The target is a histidine kinase from Planotetraspora silvatica, possibly a single domain of it: MRARDLVSDFPTVTLDTPALEAARLLADRDLPGLIVVDDRNRPLTILPGTQVLRLAVPRYCQDDPALARVVDEAHADAFMRALGSKTVRECMPEQPRELAIAGSHATVLEMAALMARIHSPLVAVVDSGRLVGAVTLRALLDHVLAA

The starting nanobody, numbered sequentially along its chain, is: QVQLVESGGGLVQAGDSLRLSCAASGRTFGIPYMAWFRQAPGKEREFVAAISGIFATTYYADSVRGRFTISKDNAKNTVNLRMNSLKSEDTAIYYCAALLRLSPSAAYNPDDYNYWGQGTQVTVSS

Folding the sequences together gives this model.
């Protein structure tokens, strides 16, 4: 069983995608993360859902989580409006994370080891540098547990 | 791989209505845009309408605005194009297409679409 046997088509975003649309895609499709691609469909990074939350949570609450307990709903409404004015580019961490990429011939063990090593919720499957789709932890576990 | 199957094409008279359907199947975590394009003989494939599966936002070419309505049935994973007040210039092969990239500008460009249906012929006689 190899990546090409487990891969599913996976929606992507670009750096210019509005952050609210990316967040809605994540939530409405219950995705483990987002795959960011360029205009040639080459994967740039994988964003875990928690990275998308960085725009939704005020900076001071990220620096001191105890403040989240005292911030009222008026502040929550204001920051939801601010999210609507930002793009995926503005969600990106300063330091890029290692990108979990595999070729279509990658084995189940290779993909599992990669996901575990870099703490990625999914593996982007590529062919000739372009995205074919993704293999999620769920898909790997479903295969292993069915055996 | 997503597969797209169109239905509902045919021969009608000018002024009639017609409903096209496109069913999407296959392993996917979702399709950000579904669209209709059309191609008349000797012409390039042109944008007709698109719908965002996430926000249900609709987009129309100027030539069909007010006459055509695109809609999505989430339960059946289908996209429909209701075409009213048909004209002879609407005669074309109509293609369903799916775009996996959620990008503000890509929905209008046929070169950005990942999957295409086989097409269904619509012929409007005058």

All structures and effects on binding described here are computational predictions that have not been tested by experiment.

The first trial, R101V+L102V, was predicted to bind far more weakly than the starting design, which remained the current lead. In CDR3, R101 had rested against target T14 and V37 and hydrogen-bonded to the backbone of D39, while L102 had nestled among target V13, T17, E21 and L25. The variant could not be placed reliably. Valine may be too short for either role, although the two mutations could not be judged separately.

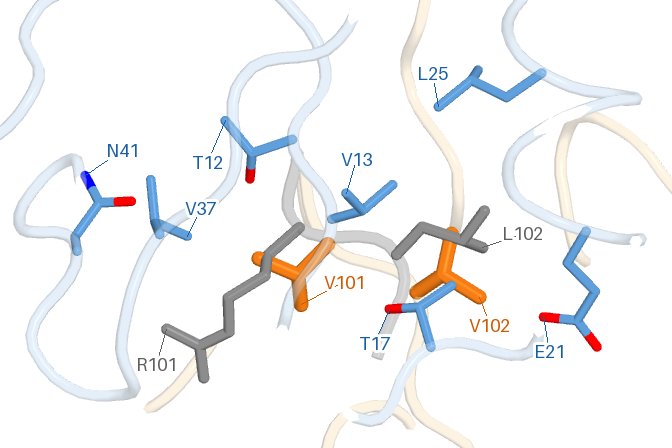
R101V+L102V is overlaid on the earlier pose near target T12, V13, L25 and V37, with old side chains gray, new ones orange and target residues blue. Only one of the repeated predictions is pictured each time, with dashes for its possible hydrogen bonds; the text goes by what most predictions agree on, which may be fewer bonds.

F29Y+L102Q also scored far below the current lead. F29, in CDR1, had lain against target S8, F10, L31 and T136. Both mutations put polar groups where nonpolar side chains had been, which can be costly if those groups are buried without hydrogen-bond partners. With no dependable model of the complex, that explanation stayed tentative.

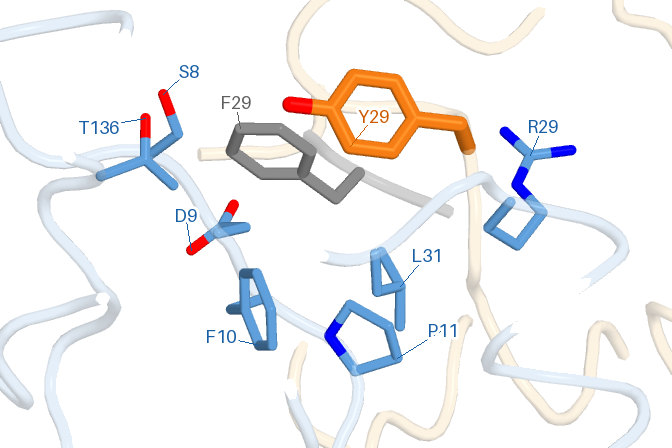
F29Y is superimposed on the earlier pose beside target S8, F10, L31 and T136.

F29I+G30P was computed to be strongly unfavorable, and its binding geometry was uncertain. Isoleucine kept CDR1 position 29 hydrophobic but lacked the flat ring. G30 had only grazed target P11 and R29, yet proline there would restrict the backbone right beside F29's main-chain hydrogen bond with target D9. Either mutation could have disturbed the loop.

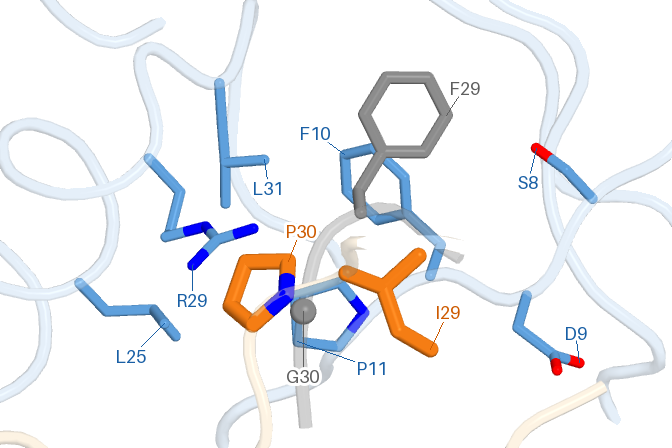
F29I+G30P appears with target D9, F10, P11, R29 and L31.

L100A, on its own, was predicted to diminish binding sharply. This CDR3 leucine had touched target D9 and formed backbone hydrogen bonds with target T12. Alanine has the same backbone atoms, yet no credible complex emerged, suggesting that the larger side chain was needed for packing or for holding the loop in shape.

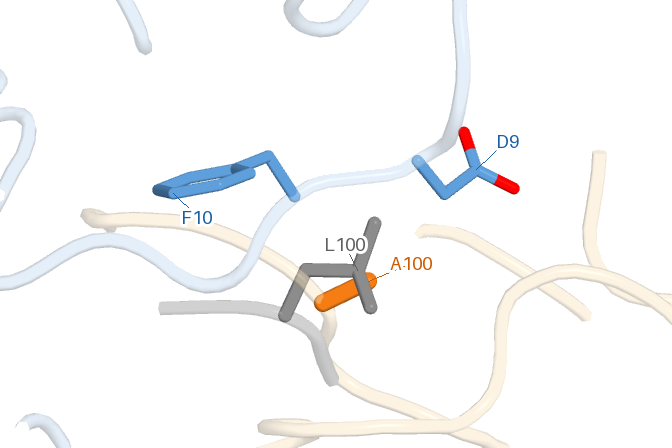
L100A is laid onto the earlier pose next to target D9 and F10.

L102F+N114D scored well below the current lead and left the nanobody's position unresolved. A rigid phenyl ring might not fit where leucine had sat between target V13 and L25. N114, later in CDR3, had only brushed target N41, but aspartate added negative charge facing an acidic surface, offering another possible cause.

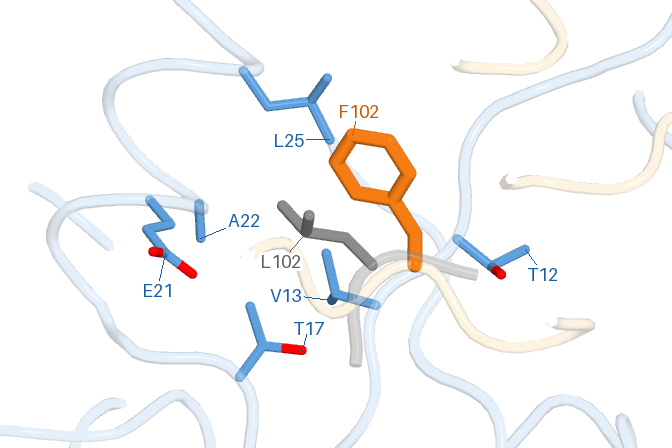
L102F is shown among target V13, T17, E21, A22 and L25.

For P104N+Y115H, the prediction was much weaker binding, with no trustworthy pose. Both positions lie in CDR3: P104 had leaned on target P18, and Y115 had both lain against and hydrogen-bonded to target D9. Histidine's shorter reach may have missed that aspartate, while asparagine may have loosened the loop.

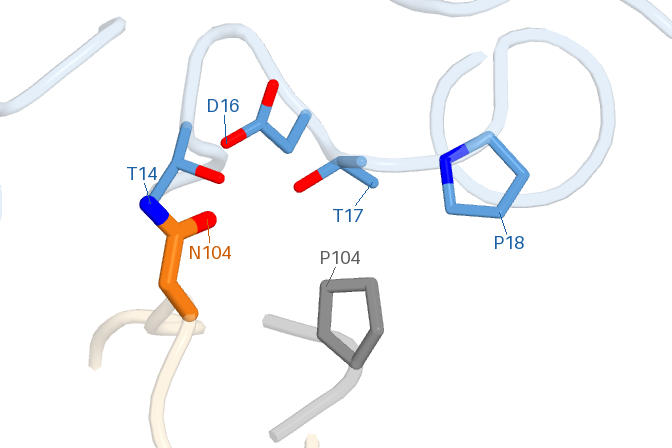
P104N is placed on the earlier pose near target T14, D16, T17 and P18.

F29L+S103T, though chemically conservative, was computed to be very unfavorable. Leucine offered less surface than phenylalanine to target F10 and L31, and threonine added a methyl group at a CDR3 position that had only skimmed target T14 and T17. The modeled complex was too uncertain to show which mattered.

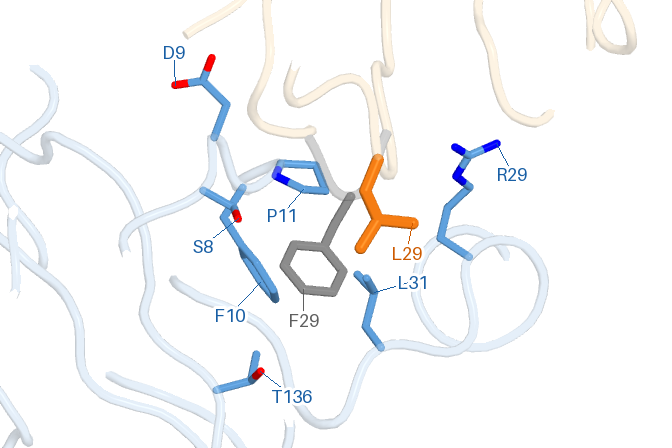
F29L is overlaid on the earlier pose with target S8, F10, L31 and T136.

T28D+L102I was predicted to bind much more weakly. T28, in CDR1, had contacted target D9 and hydrogen-bonded to its backbone, so an aspartate there might be repelled. Isoleucine branches closer to the backbone than leucine and might sit poorly against target V13 and L25. No reliable pose was available to check either idea.

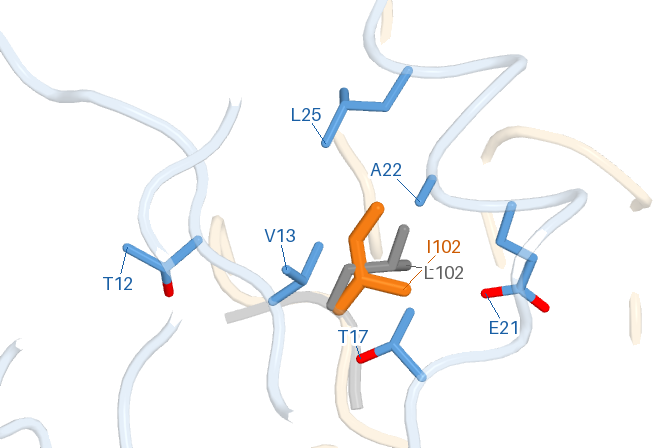
L102I is drawn with target T12, V13, T17, E21 and L25.

I54R+L102P scored far below the current lead, without settling into a convincing complex. I54, in CDR2, had lain along a target helix at R24, L25 and R29, where another arginine would meet like charges. Proline at binder position 102 removed the backbone NH, probably disrupting leucine's main-chain hydrogen bonding with the target's T12–T17 loop.

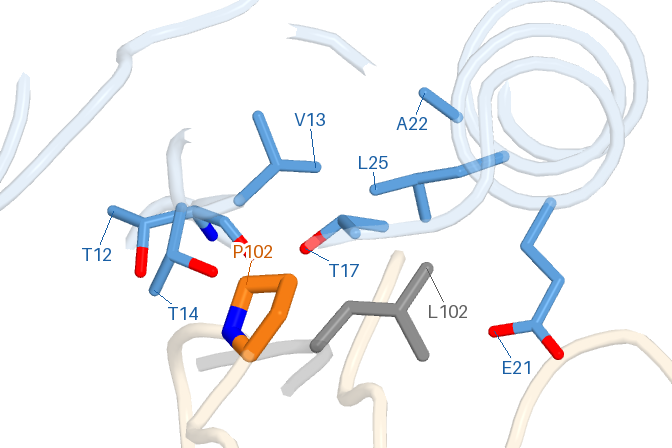
L102P is superimposed on the earlier pose beside target T12, V13, T17 and L25.

A large loss of binding was predicted for R27Y+R101L, whose placement was also unclear. R27, in CDR1, had hydrogen-bonded to the backbone of target D5 and V7, much as R101 had to target D39. Replacing both arginines likely sacrificed these bonds, along with positive charge suited to the nearby target aspartates.

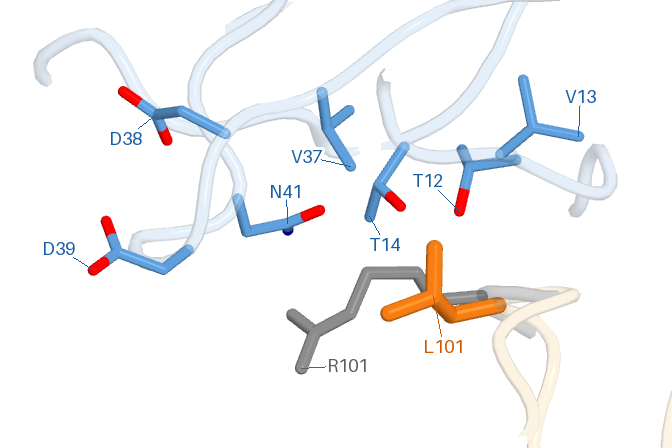
R101L appears near target T14, V37, D38, D39 and N41.

F55L+S103K was computed to be highly unfavorable. F55, in CDR2, had covered target E21 and R24. Leucine would cover less, while lysine brought a long, charged chain to the edge of target T14 and T17. The variant had no well-defined pose, and the earlier contacts did not single out a cause.

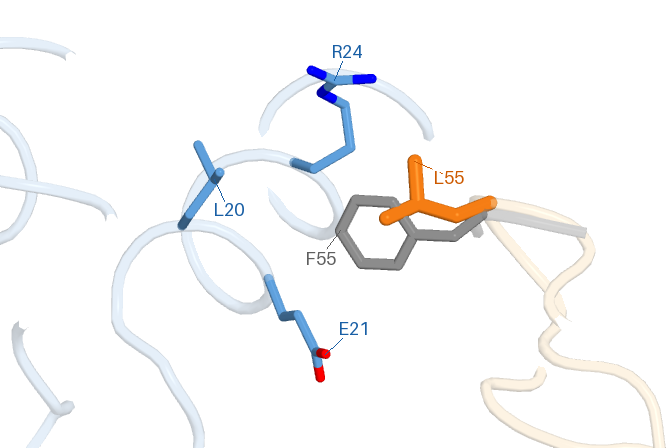
F55L is laid onto the earlier pose against target L20, E21 and R24.

R101S alone was predicted to weaken binding greatly, leaving no dependable complex. Serine is polar but probably too short to lie across target T14 and V37 or reach D39. Together with the valine and leucine variants, this suggested that the position needed arginine's combination of length and a charged, hydrogen-bonding tip.

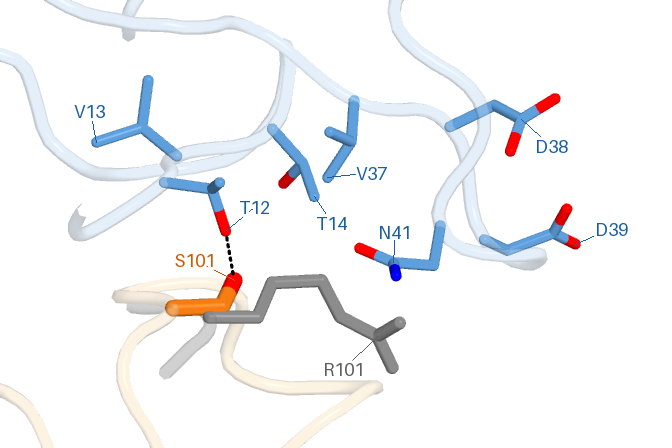
R101S is shown with target T14, V37, D38, D39 and N41.

T28D+L102Y scored far below the current lead and could not be positioned with any certainty. It again set an aspartate beside target D9, this time with a bulky ring facing target V13 and L25. Every replacement of binder L102 had fared badly, but always alongside another mutation, so its importance remained an inference.

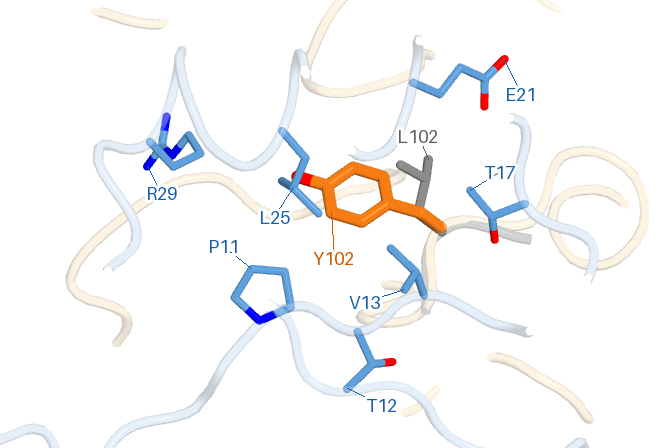
L102Y is placed on the earlier pose among target V13, T17, E21 and L25.

The single mutation F29E was predicted to diminish binding severely, and it too lacked a reliable pose. It put a carboxylate where the ring had met hydrophobic target F10 and L31, close to acidic D9. Charge could not explain the tyrosine, isoleucine and leucine variants, however, so a close fit to phenylalanine was the more general interpretation.

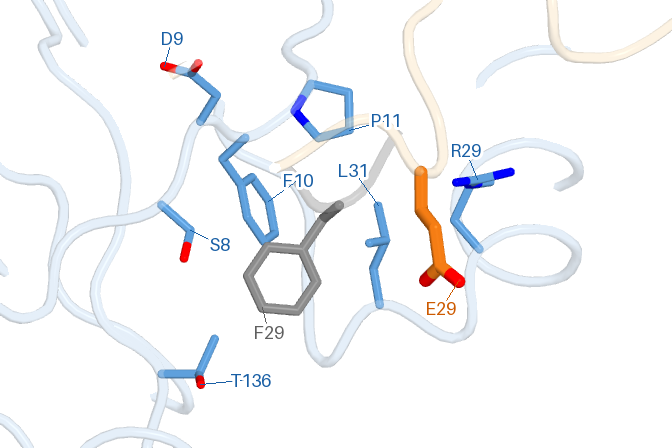
F29E is overlaid on the earlier pose near target D9, F10, L31 and T136.

G30A+G53L was predicted to bind more tightly than the starting design and became the current lead. Where G30 had made only glancing contact, A30 settled against target D9 and F10. L53, in CDR2, lightly touched target R29, which glycine had not reached steadily. Elsewhere, F29 gained contact with target R29, and R27 gained hydrogen bonds to target S8 and the D9 backbone while losing the one to D5. Framework V2 let go of target D9. The added methyl group may have filled a gap and steadied CDR1, though L53 could share the credit.

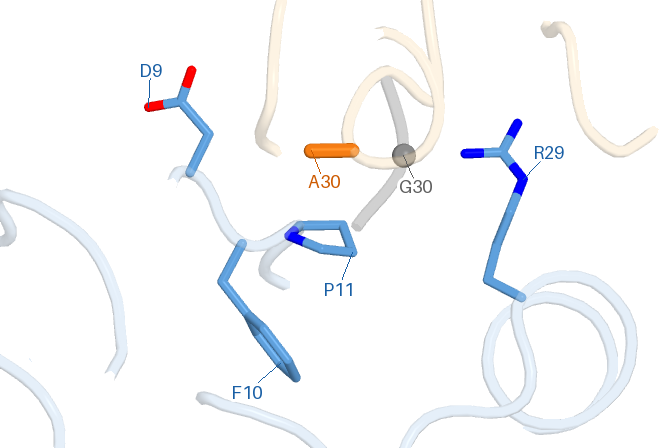
G30A is drawn beside target D9, F10, P11 and R29.

Adding P32A was computed to be favorable, and this design became the current lead. In the previous lead, this CDR1 proline had only brushed target P11 and R29, and alanine made no lasting contact at all. Instead, binder F29 and A30 both gained contact with target P11, while R27 lost its packing with target S8 and a hydrogen bond to the D9 backbone. The benefit thus seemed indirect: removing proline's ring may have let its neighbors sit closer.

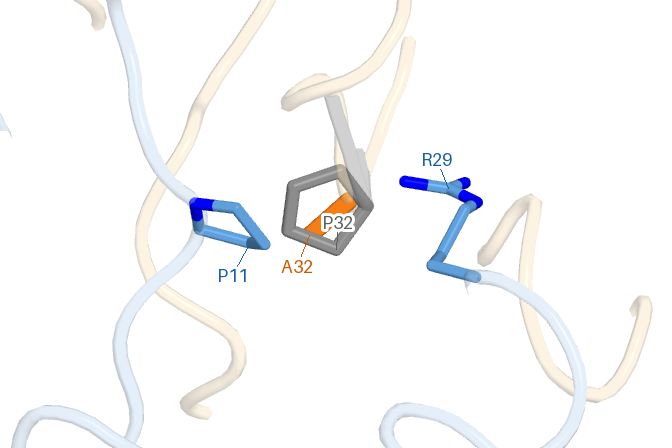
P32A appears with target P11 and R29.

I31N+Y115R scored far below the current lead and was not kept. In CDR1, N31 preserved isoleucine's backbone hydrogen bond to target R29. In CDR3, R115 replaced tyrosine's hydrogen bond and packing at target D9 with a salt bridge. These contacts did not explain so large a drop. The aromatic ring may have mattered, as the histidine variant also allowed, or I31 may have supported its loop. A new salt bridge was no guarantee of better predicted binding.

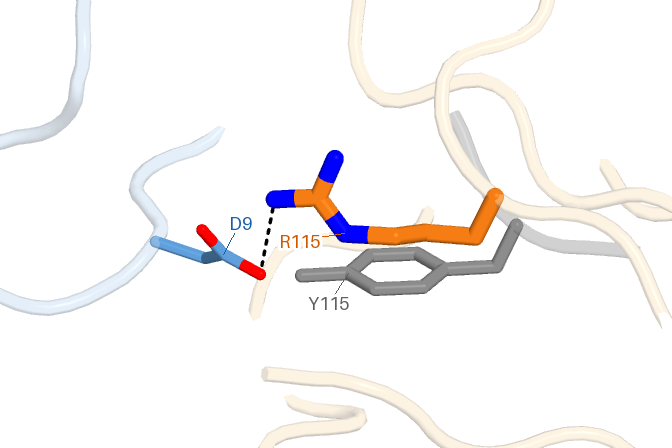
Y115R is shown next to target D9.

F55V+P104R was predicted to boost binding and was carried forward. F55 had touched target L20, E21 and R24, whereas V55 touched only E21. R104 gave up proline's contact with target P18 and found no steady partner. The contacts therefore did not account for the gain, though arginine's charge might have suited the acidic target at longer range. Neither original residue was indispensable in this design, which hinted that their partner mutations had contributed to the earlier losses.

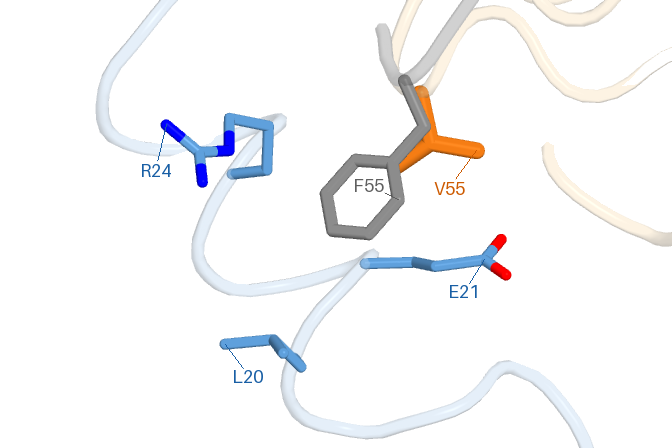
F55V is drawn with target L20, E21 and R24.

That design, carrying G30A+P32A+G53L+F55V+P104R, was the best overall. It scored far above the starting nanobody, and its interface was modeled with confidence.

Its sequence is: QVQLVESGGGLVQAGDSLRLSCAASGRTFAIAYMAWFRQAPGKEREFVAAISLIVATTYYADSVRGRFTISKDNAKNTVNLRMNSLKSEDTAIYYCAALLRLSRSAAYNPDDYNYWGQGTQVTVSS

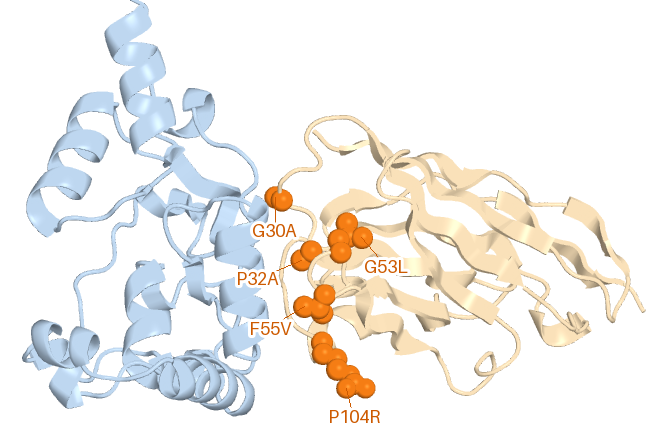
The whole final complex is shown with the target pale blue, the binder pale orange and side chains that differ from the start as orange spheres.

For this target, the predictions favor a CDR3 that hydrogen-bonds through its backbone to the loop at target T12 and T17. They favor a substantial hydrophobic side chain at binder L100, a long, basic one at R101 (which finally lay across target T14 and V37 and hydrogen-bonded to N41), and leucine at 102 against target V13, T17, E21 and L25. Binder Y115 supplies a ring and a hydrogen bond at target D9.

In CDR1, they favor phenylalanine at 29, finally against target P11, R29 and L31, a small A30 against target D9, F10 and P11, and alanine over proline at 32. The backbones of binder F29 and I31 hydrogen-bond to target R29. In CDR2, hydrophobic I54 and V55 meet the helix bearing target E21, R24 and L25, with L53 alongside.

The clearest things to avoid, each tested alone, are shrinking binder L100 or R101 and putting an acid at F29. Paired mutations also argue, less directly, against replacing binder L102 or Y115, adding proline at hydrogen-bonding stretches of backbone, and setting like charges beside target D9 or R24. The predicted gains came from positions bordering the main contacts, with the central side chains left intact.